The target is the Tsr0549 protein from Thermosynechococcus.

Target sequence: MSIQLSKRRECGGTWVVDVDLGRSPTAEELATLAQRYGGRCRQFQQLVWLDLPSGRITASLRLSRLTMRLGDKTLEAAIIADLQQLAEGAVVTCGMDV

Starting binder sequence: SFYRILSYLIKEIDEAIKRKDFARARAIIRRLKRIALANAKSPEQIEMTRELVEAHEQEIEEAQ

Predicted structure:
Amino acid sequence: MSIQLSKRRECGGTWVVDVDLGRSPTAEELATLAQRYGGRCRQFQQLVWLDLPSGRITASLRLSRLTMRLGDKTLEAAIIADLQQLAEGAVVTCGMDV
Amino acid sequence: SFYRILSYLIKEIDEAIKRKDFARARAIIRRLKRIALANAKSPEQIEMTRELVEAHEQEIEEAQ
């Protein structure tokens, strides 16, 4: 399962990247992503903001699409790769047998 | 307050979507936008309001 990417112009003239994961993310997945890149999550209702050093990602626990507002192309590419792995079901969990 | 008002109206939107009463859900979303923008005290609260409205509008689209 591949993520879908699109770029759009936001009000105010900036470009943002929308990423469709094919499923909604969990709060745990978003927190792990934020911590990996030196940021933090804030949550209100279903909305989660990942505040990162060079921008912000806005996500929802009820939607498959999130929006990246990052000024660093290297960071953007790294996060897209992580989101692709997450969408393919490569969830990092404890290595315990079930 | 701003967060209390949003939480109450979001609950009403969620109940309407669950019942598939999308006309009512959209009406409550419009009311949420009006009230929240009138009560917002910061650019962050304004942006949060827009993002909440967009997210619920997309929930309706996906549920139809």
């Amino acid at each position: 399962m591949s993520i879908q990417l699109s770029k759009r112009r936001e009000c105010g003239g900036t470009w943002v990247v929308d990423v469709d994961l094919g499923r909604s993310p969990t709060a745990e997945e978003l927190a792990t992503l934020a911590q990996r890149y030196g940021g933090r999550c804030r949550q209100f209702q279903q909305l989660v903001w990942l505040d990162l050093p060079s921008g912000r990602i806005t996500a929802s626990l009820r939607l498959s699409r999130l929006t990246m507002r990052l000024g660093d192309k290297t960071l953007e590419a790294a996060i897209i790769a992580d989101l692709q792995q997450l969408a393919e079901g490569a969830v990092v969990t404890c290595g315990m047998d079930v | 307050s701003f967060y209390r008002i949003l939480s109450y109206l979001i609950k009403e939107i969620d109940e309407a979507i669950k019942r598939k009463d999308f006309a009512r859900a959209r009406a409550i979303i419009r009311r949420l936008k009006r009230i929240a923008l009138a009560n917002a005290k910061s650019p962050e609260q304004i942006e949060m309001t827009r993002e909440l409205v967009e997210a619920h509008e997309q929930e309706i689209e996906e549920a139809q």

All structures and binding effects here are computed rather than measured, and they may be mistaken.

Q: Can you tell me whether E51→D, in the binder's third helix, improves or worsens binding?

A: It is predicted to improve it. E51 hydrogen-bonds to the target's W49 and T58 and forms salt bridges with R56 and R69. The shorter aspartate keeps only the W49 bond and a contact with T58, while binder E54 gains a salt bridge to target R8. These contacts do not readily explain the gain. This variant becomes the reference, the design on which further mutations are made.

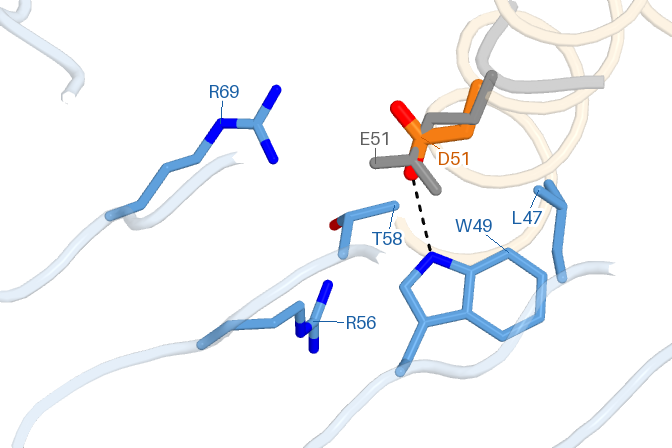
E51→D near target W49, R56, T58 and R69, with the old side chain gray, the new one orange and target residues blue. Here and below, any dashes link polar atoms that lie close in one sampled model; only those that persist from model to model count as bonds in the text.

Q: True or false: a variant with Y3→F, D14→N, E54→R and E59→L binds about as well as the reference?

A: False; it is predicted to bind better. On the first helix, F3 still rests against target F44, and N14 replaces a salt bridge to target R62 with a hydrogen bond. On the third, L59 gives up polar bonds to target Q46 and R62 but stays against R62 and L63, whose carbon atoms suit leucine. R54 pairs with target D18, despite the like charges of R8 and R65 nearby. Binder D51 also regains bonds to target T58 and R69. No single mutation can take the credit, and all four enter the reference.

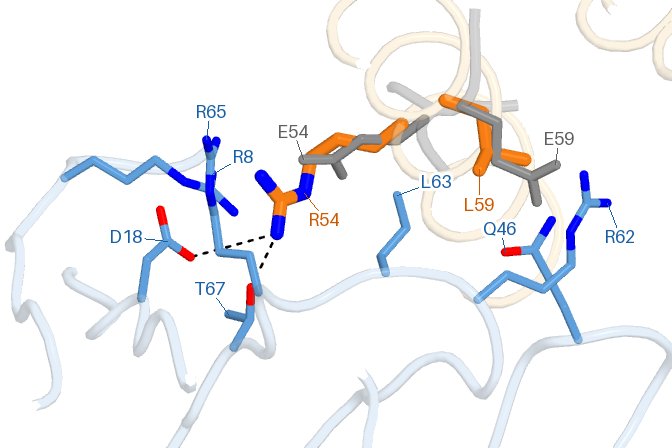
E59→L and E54→R with target R8, D18, Q46, R62, L63 and R65.

Q: Do E47→D and R54→Q together damage the interface?

A: No, predicted binding holds. D47 preserves the salt bridge to target R56. Q54 loses the pairing with target D18 but also removes a positive charge from beside R8 and R65, and binder E44 gains salt bridges to target R42 and R56. These effects may cancel. The reference stays.

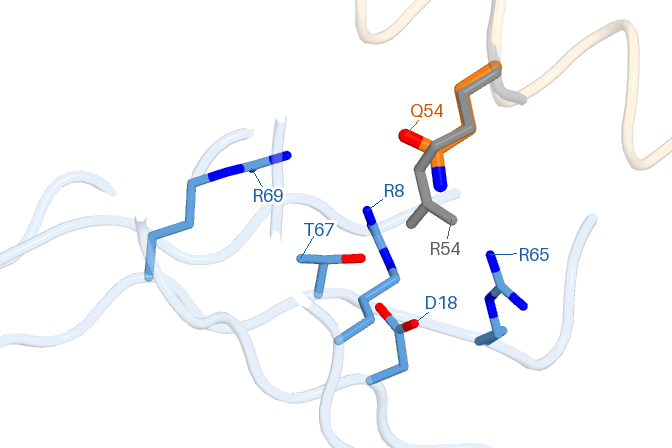
R54→Q near target R8, D18, R65 and R69.

Q: Would L6→F with M48→A hurt how the binder sticks?

A: Yes, it is predicted to hurt badly. Binder L6 and M48 normally cover target F44 and W49, respectively. With one enlarged and the other trimmed, the binder shifts: F6 meets target Q45 and L47, and A48 meets L47 and T58. The hydrogen bonds from binder N14 to target R62 and binder D51 to target W49 disappear. Either mutation could be responsible, and neither is kept.

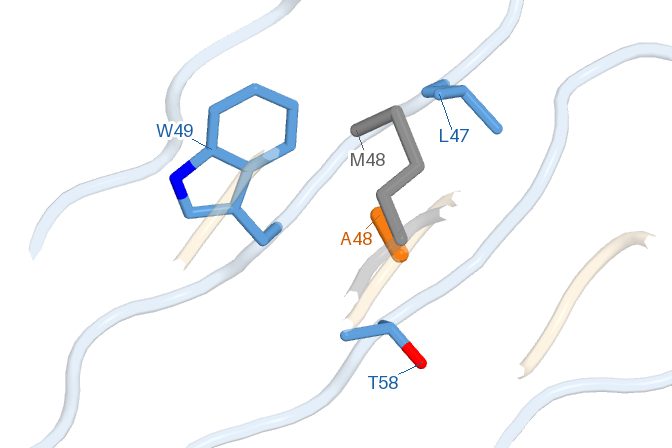
M48→A near target L47, W49 and T58, with the old binder laid onto the new pose.

Q: Does combining N14→W, D51→M, L52→Y and Q58→W gain affinity?

A: No, predicted affinity falls sharply, and the binder cannot be placed reliably. In the reference, N14 bonds to target R62, D51 to W49, T58 and R69, L52 lies against F44 and L47, and Q58 against L63. Added bulk and lost polar partners plausibly spoil the fit, though the causes cannot be separated. The variant is dropped.

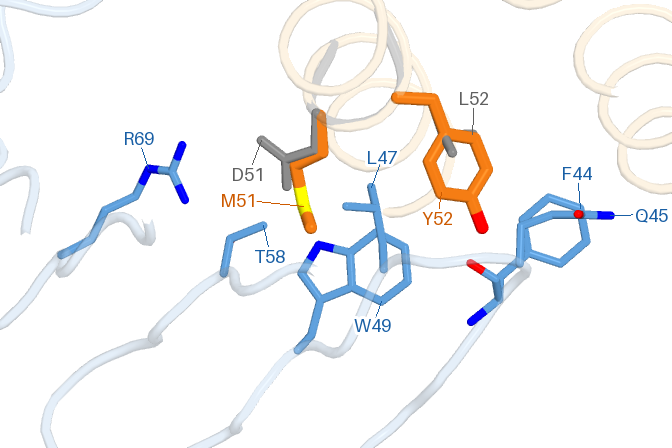
D51→M and L52→Y near target F44, L47, W49, T58 and R69, with the variant laid onto the earlier pose.

Q: Can you tell whether M48→W plus R54→Q strengthens or weakens binding?

A: It weakens predicted binding greatly. W48 touches target F44 as well as W49, while Q54 loses the D18 salt bridge and finds no lasting partner. Since Q54 is tolerated alongside D47, suspicion falls on the rigid tryptophan, which may fit less well than flexible methionine, but it is not tested alone. Both are discarded.

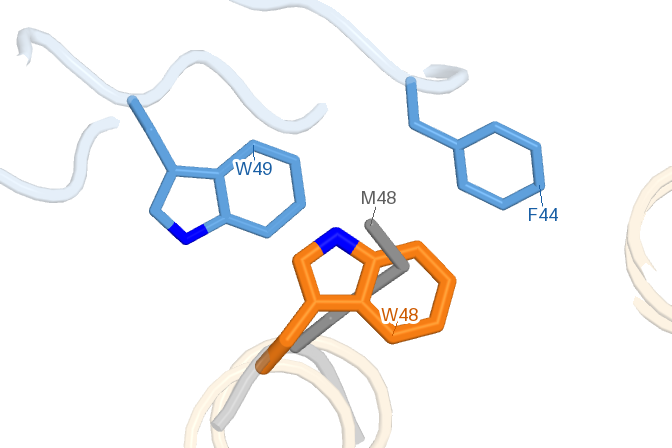
M48→W beside target F44 and W49.

Q: Claim: the variant with D51→E and L59→I and the reference bind about equally. True or false?

A: False; the variant is predicted to bind far worse. I59 touches target R62 and L63 just as leucine does. E51 retains the salt bridge to target R69 but loses the hydrogen bonds to W49 and T58, making it the likelier cause. The reference is unchanged.

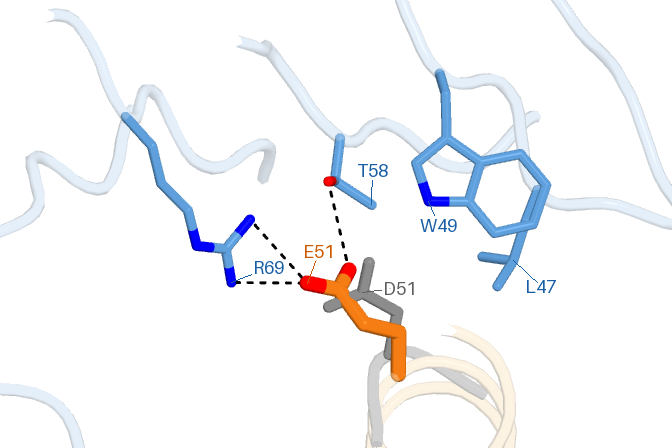
D51→E near target L47, W49, T58 and R69.

Q: Does E47→K damage the interface?

A: Yes, predicted binding suffers severely, and no dependable binding position emerges. Binder E47 forms a salt bridge with target R56. Lysine reverses that charge, probably turning attraction into repulsion, which fits the earlier tolerance of aspartate here. E47 stays.

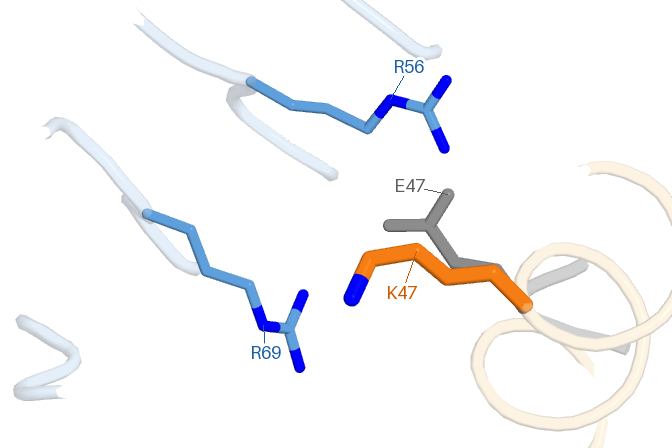
E47→K near target R56 and R69.

Q: Would L52→F hurt the binder's hold on the target?

A: No, little change is predicted. The ring keeps leucine's contacts with target F44 and L47 and reaches Q45 and W49 too, while binder A55 loses touch with target L47. This hydrophobic patch seems to accept either side chain without rewarding the larger. The reference keeps L52.

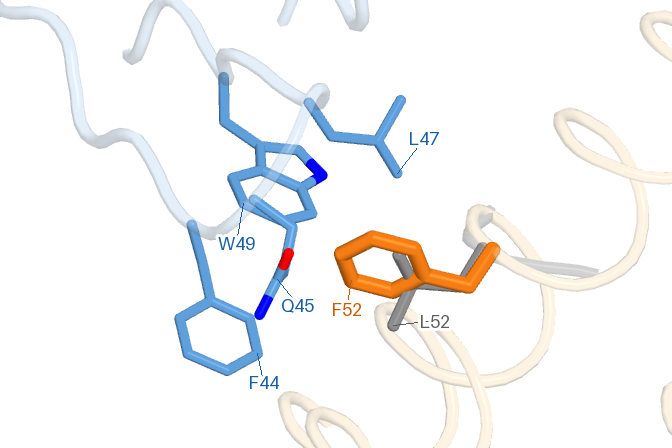
L52→F among target F44, Q45, L47 and W49.

Q: Is H56→T a gain-of-affinity mutation?

A: No, it reduces predicted affinity. Binder H56 hydrogen-bonds to Q46 in a target loop. Threonine is polar too, but is probably too short to reach, and it makes no consistent contact. Histidine is retained.

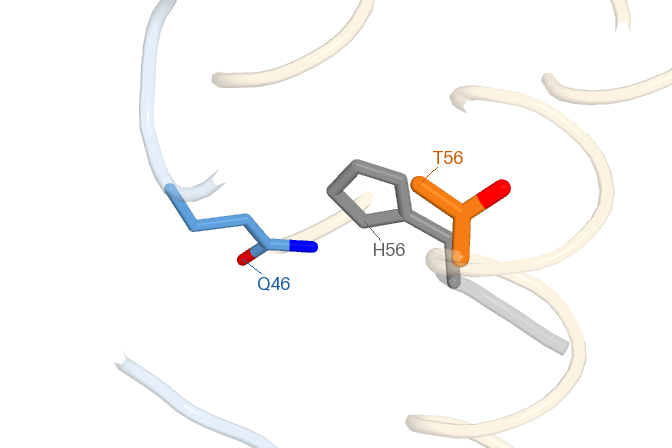
H56→T beside target Q46.

Q: Can you tell me whether D51→E on its own improves or worsens binding?

A: It worsens predicted binding by a wide margin. Again the salt bridge to target R69 survives and the hydrogen bonds to W49 and T58 do not, so this mutation alone could account for the loss seen with L59→I. Glutamate does make those bonds in the starting design, yet fares worse there too, suggesting that aspartate's shorter reach fits the site better. D51 stays.

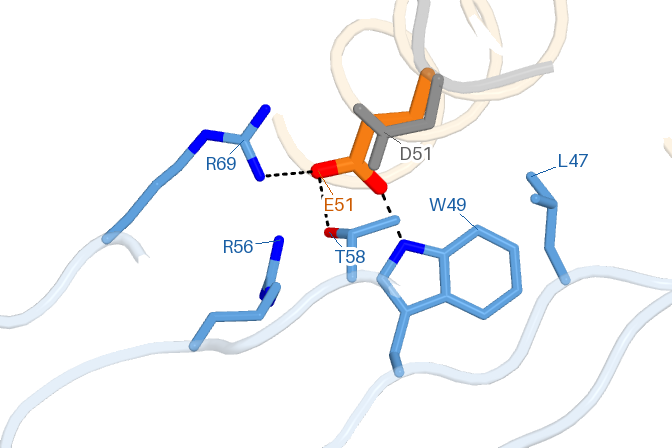
D51→E with target L47, W49, R56, T58 and R69.

Q: True or false: a variant with E44→W and I60→V binds about as well as the reference?

A: False; stronger binding is predicted. Binder E44 has no stable partner in the reference, whereas W44 lies against target R42, W49 and R56. A broad aromatic ring suits both another tryptophan and the flat, charged ends of arginines. Binder position 60 makes no lasting contact before or after, so W44 is the likely source, though it is not isolated. Both mutations join the reference.

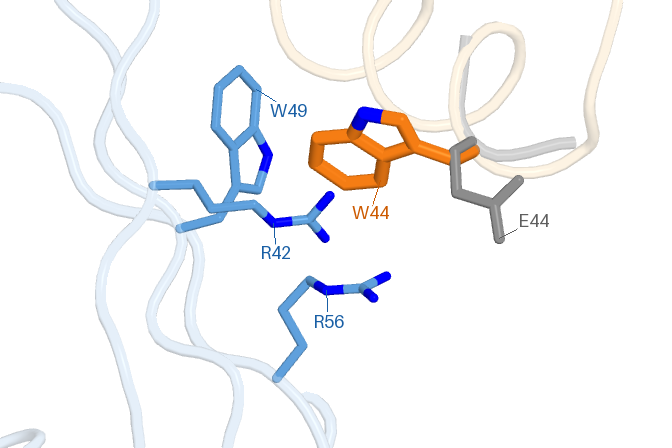
E44→W beside target R42, W49 and R56.

Q: Would you be able to tell me whether H56→L damages the interface?

A: Yes, binding is expected to suffer. Leucine only grazes target Q46 and cannot hydrogen-bond to it, and binder L52 loses contact with target F44. As with threonine, the missing bond to Q46 is the simplest explanation. H56 remains.

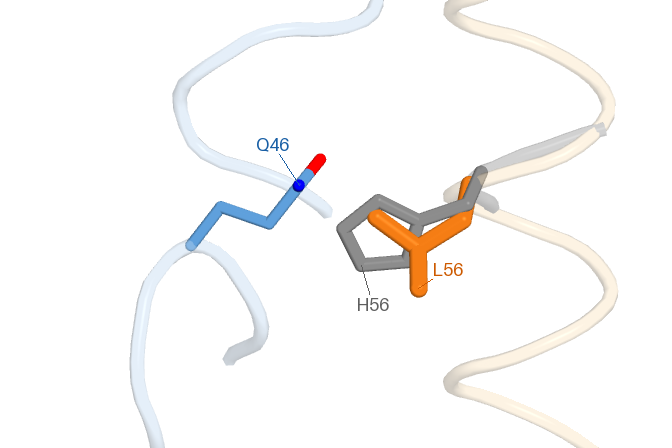
H56→L beside target Q46.

Q: Would A55→L hurt how the binder sticks?

A: Yes, a large loss is predicted. Binder A55 sits against target L47, and leucine extends to L63 as well. Extra hydrophobic contact looks attractive, but the space may be too tight for it. The mutation is not kept.

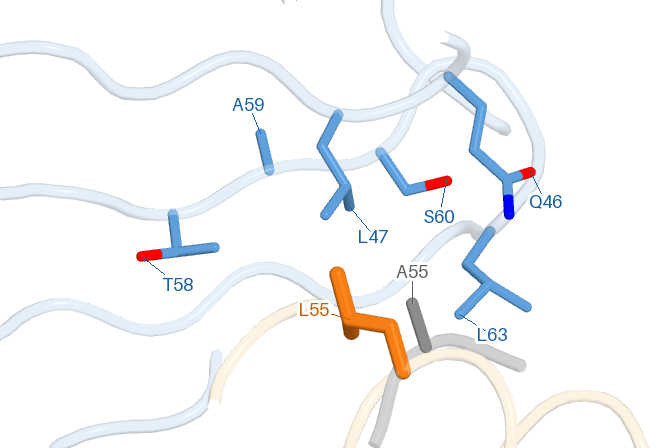
A55→L near target Q46, L47, T58, S60 and L63.

Q: Does A55→V raise affinity?

A: No, predicted affinity falls, though less than with leucine. Valine likewise touches target L47 and L63. A penalty that grows with size suggests that the helix lies close to the target here, leaving room for little more than a methyl group. A55 stays.

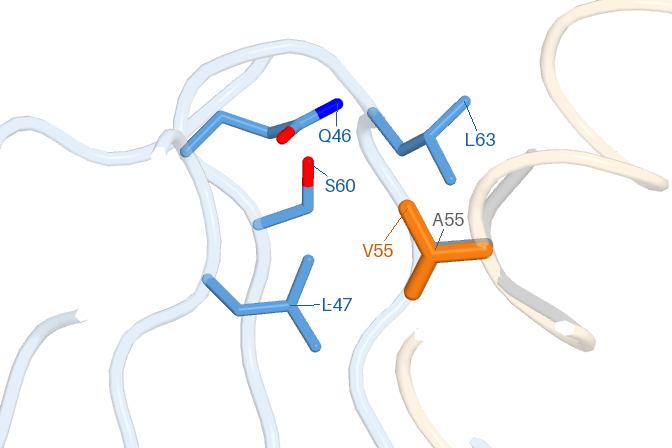
A55→V near target Q46, L47, S60 and L63.

Q: Do W44→E and R54→D together improve or worsen binding?

A: They worsen it in the prediction. Binder E44 forms a salt bridge to target R42 but gives up the ring's contacts with W49 and R56. D54 loses the pairing with target D18 without finding another, and binder D51 loses its bridge to target R69. This agrees with a useful role for W44, although either mutation may contribute. Neither is kept.

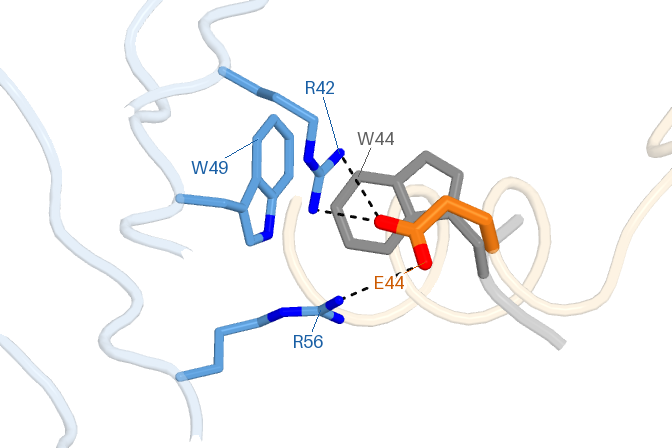
W44→E beside target R42, W49 and R56.

The best design overall is the reference carrying Y3→F, D14→N, E44→W, E51→D, E54→R, E59→L and I60→V. It is predicted to bind far better than the start, with a confidently modelled interface.

Final sequence: SFFRILSYLIKEINEAIKRKDFARARAIIRRLKRIALANAKSPWQIEMTRDLVRAHEQLVEEAQ

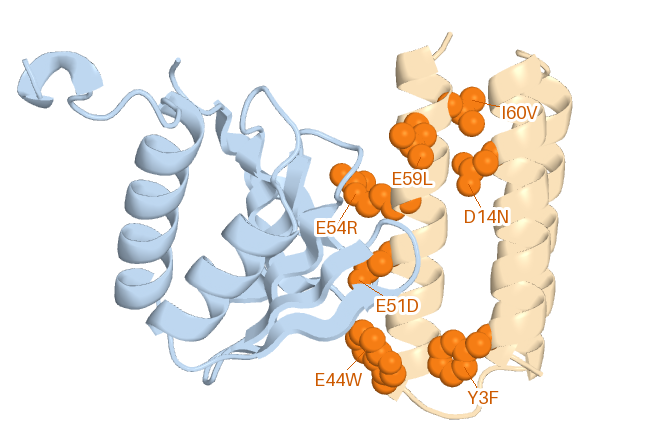
The final complex, with the target pale blue, the binder pale orange and the side chains that differ from the start as orange spheres.

The predictions favor a binder that covers the target's F44, L47 and W49 with well-fitted hydrophobic side chains: F3 and L6 from the first helix, methionine at 48, leucine or phenylalanine at 52, and small alanine at 55. Around this patch they favor aspartate at 51 for target W49, T58 and R69, an acidic residue at 47 for target R56, and histidine at 56 for target Q46. With less certainty, because these arrive with other mutations, they favor tryptophan at 44 against target R42, W49 and R56, and leucine at 59 against target R62 and L63.

They disfavor a positive charge at binder position 47, glutamate at 51, larger residues at 55, replacements at 56 that lose the bond to target Q46, and probably large size changes at 48. On this surface, fit appears to matter more than added contact.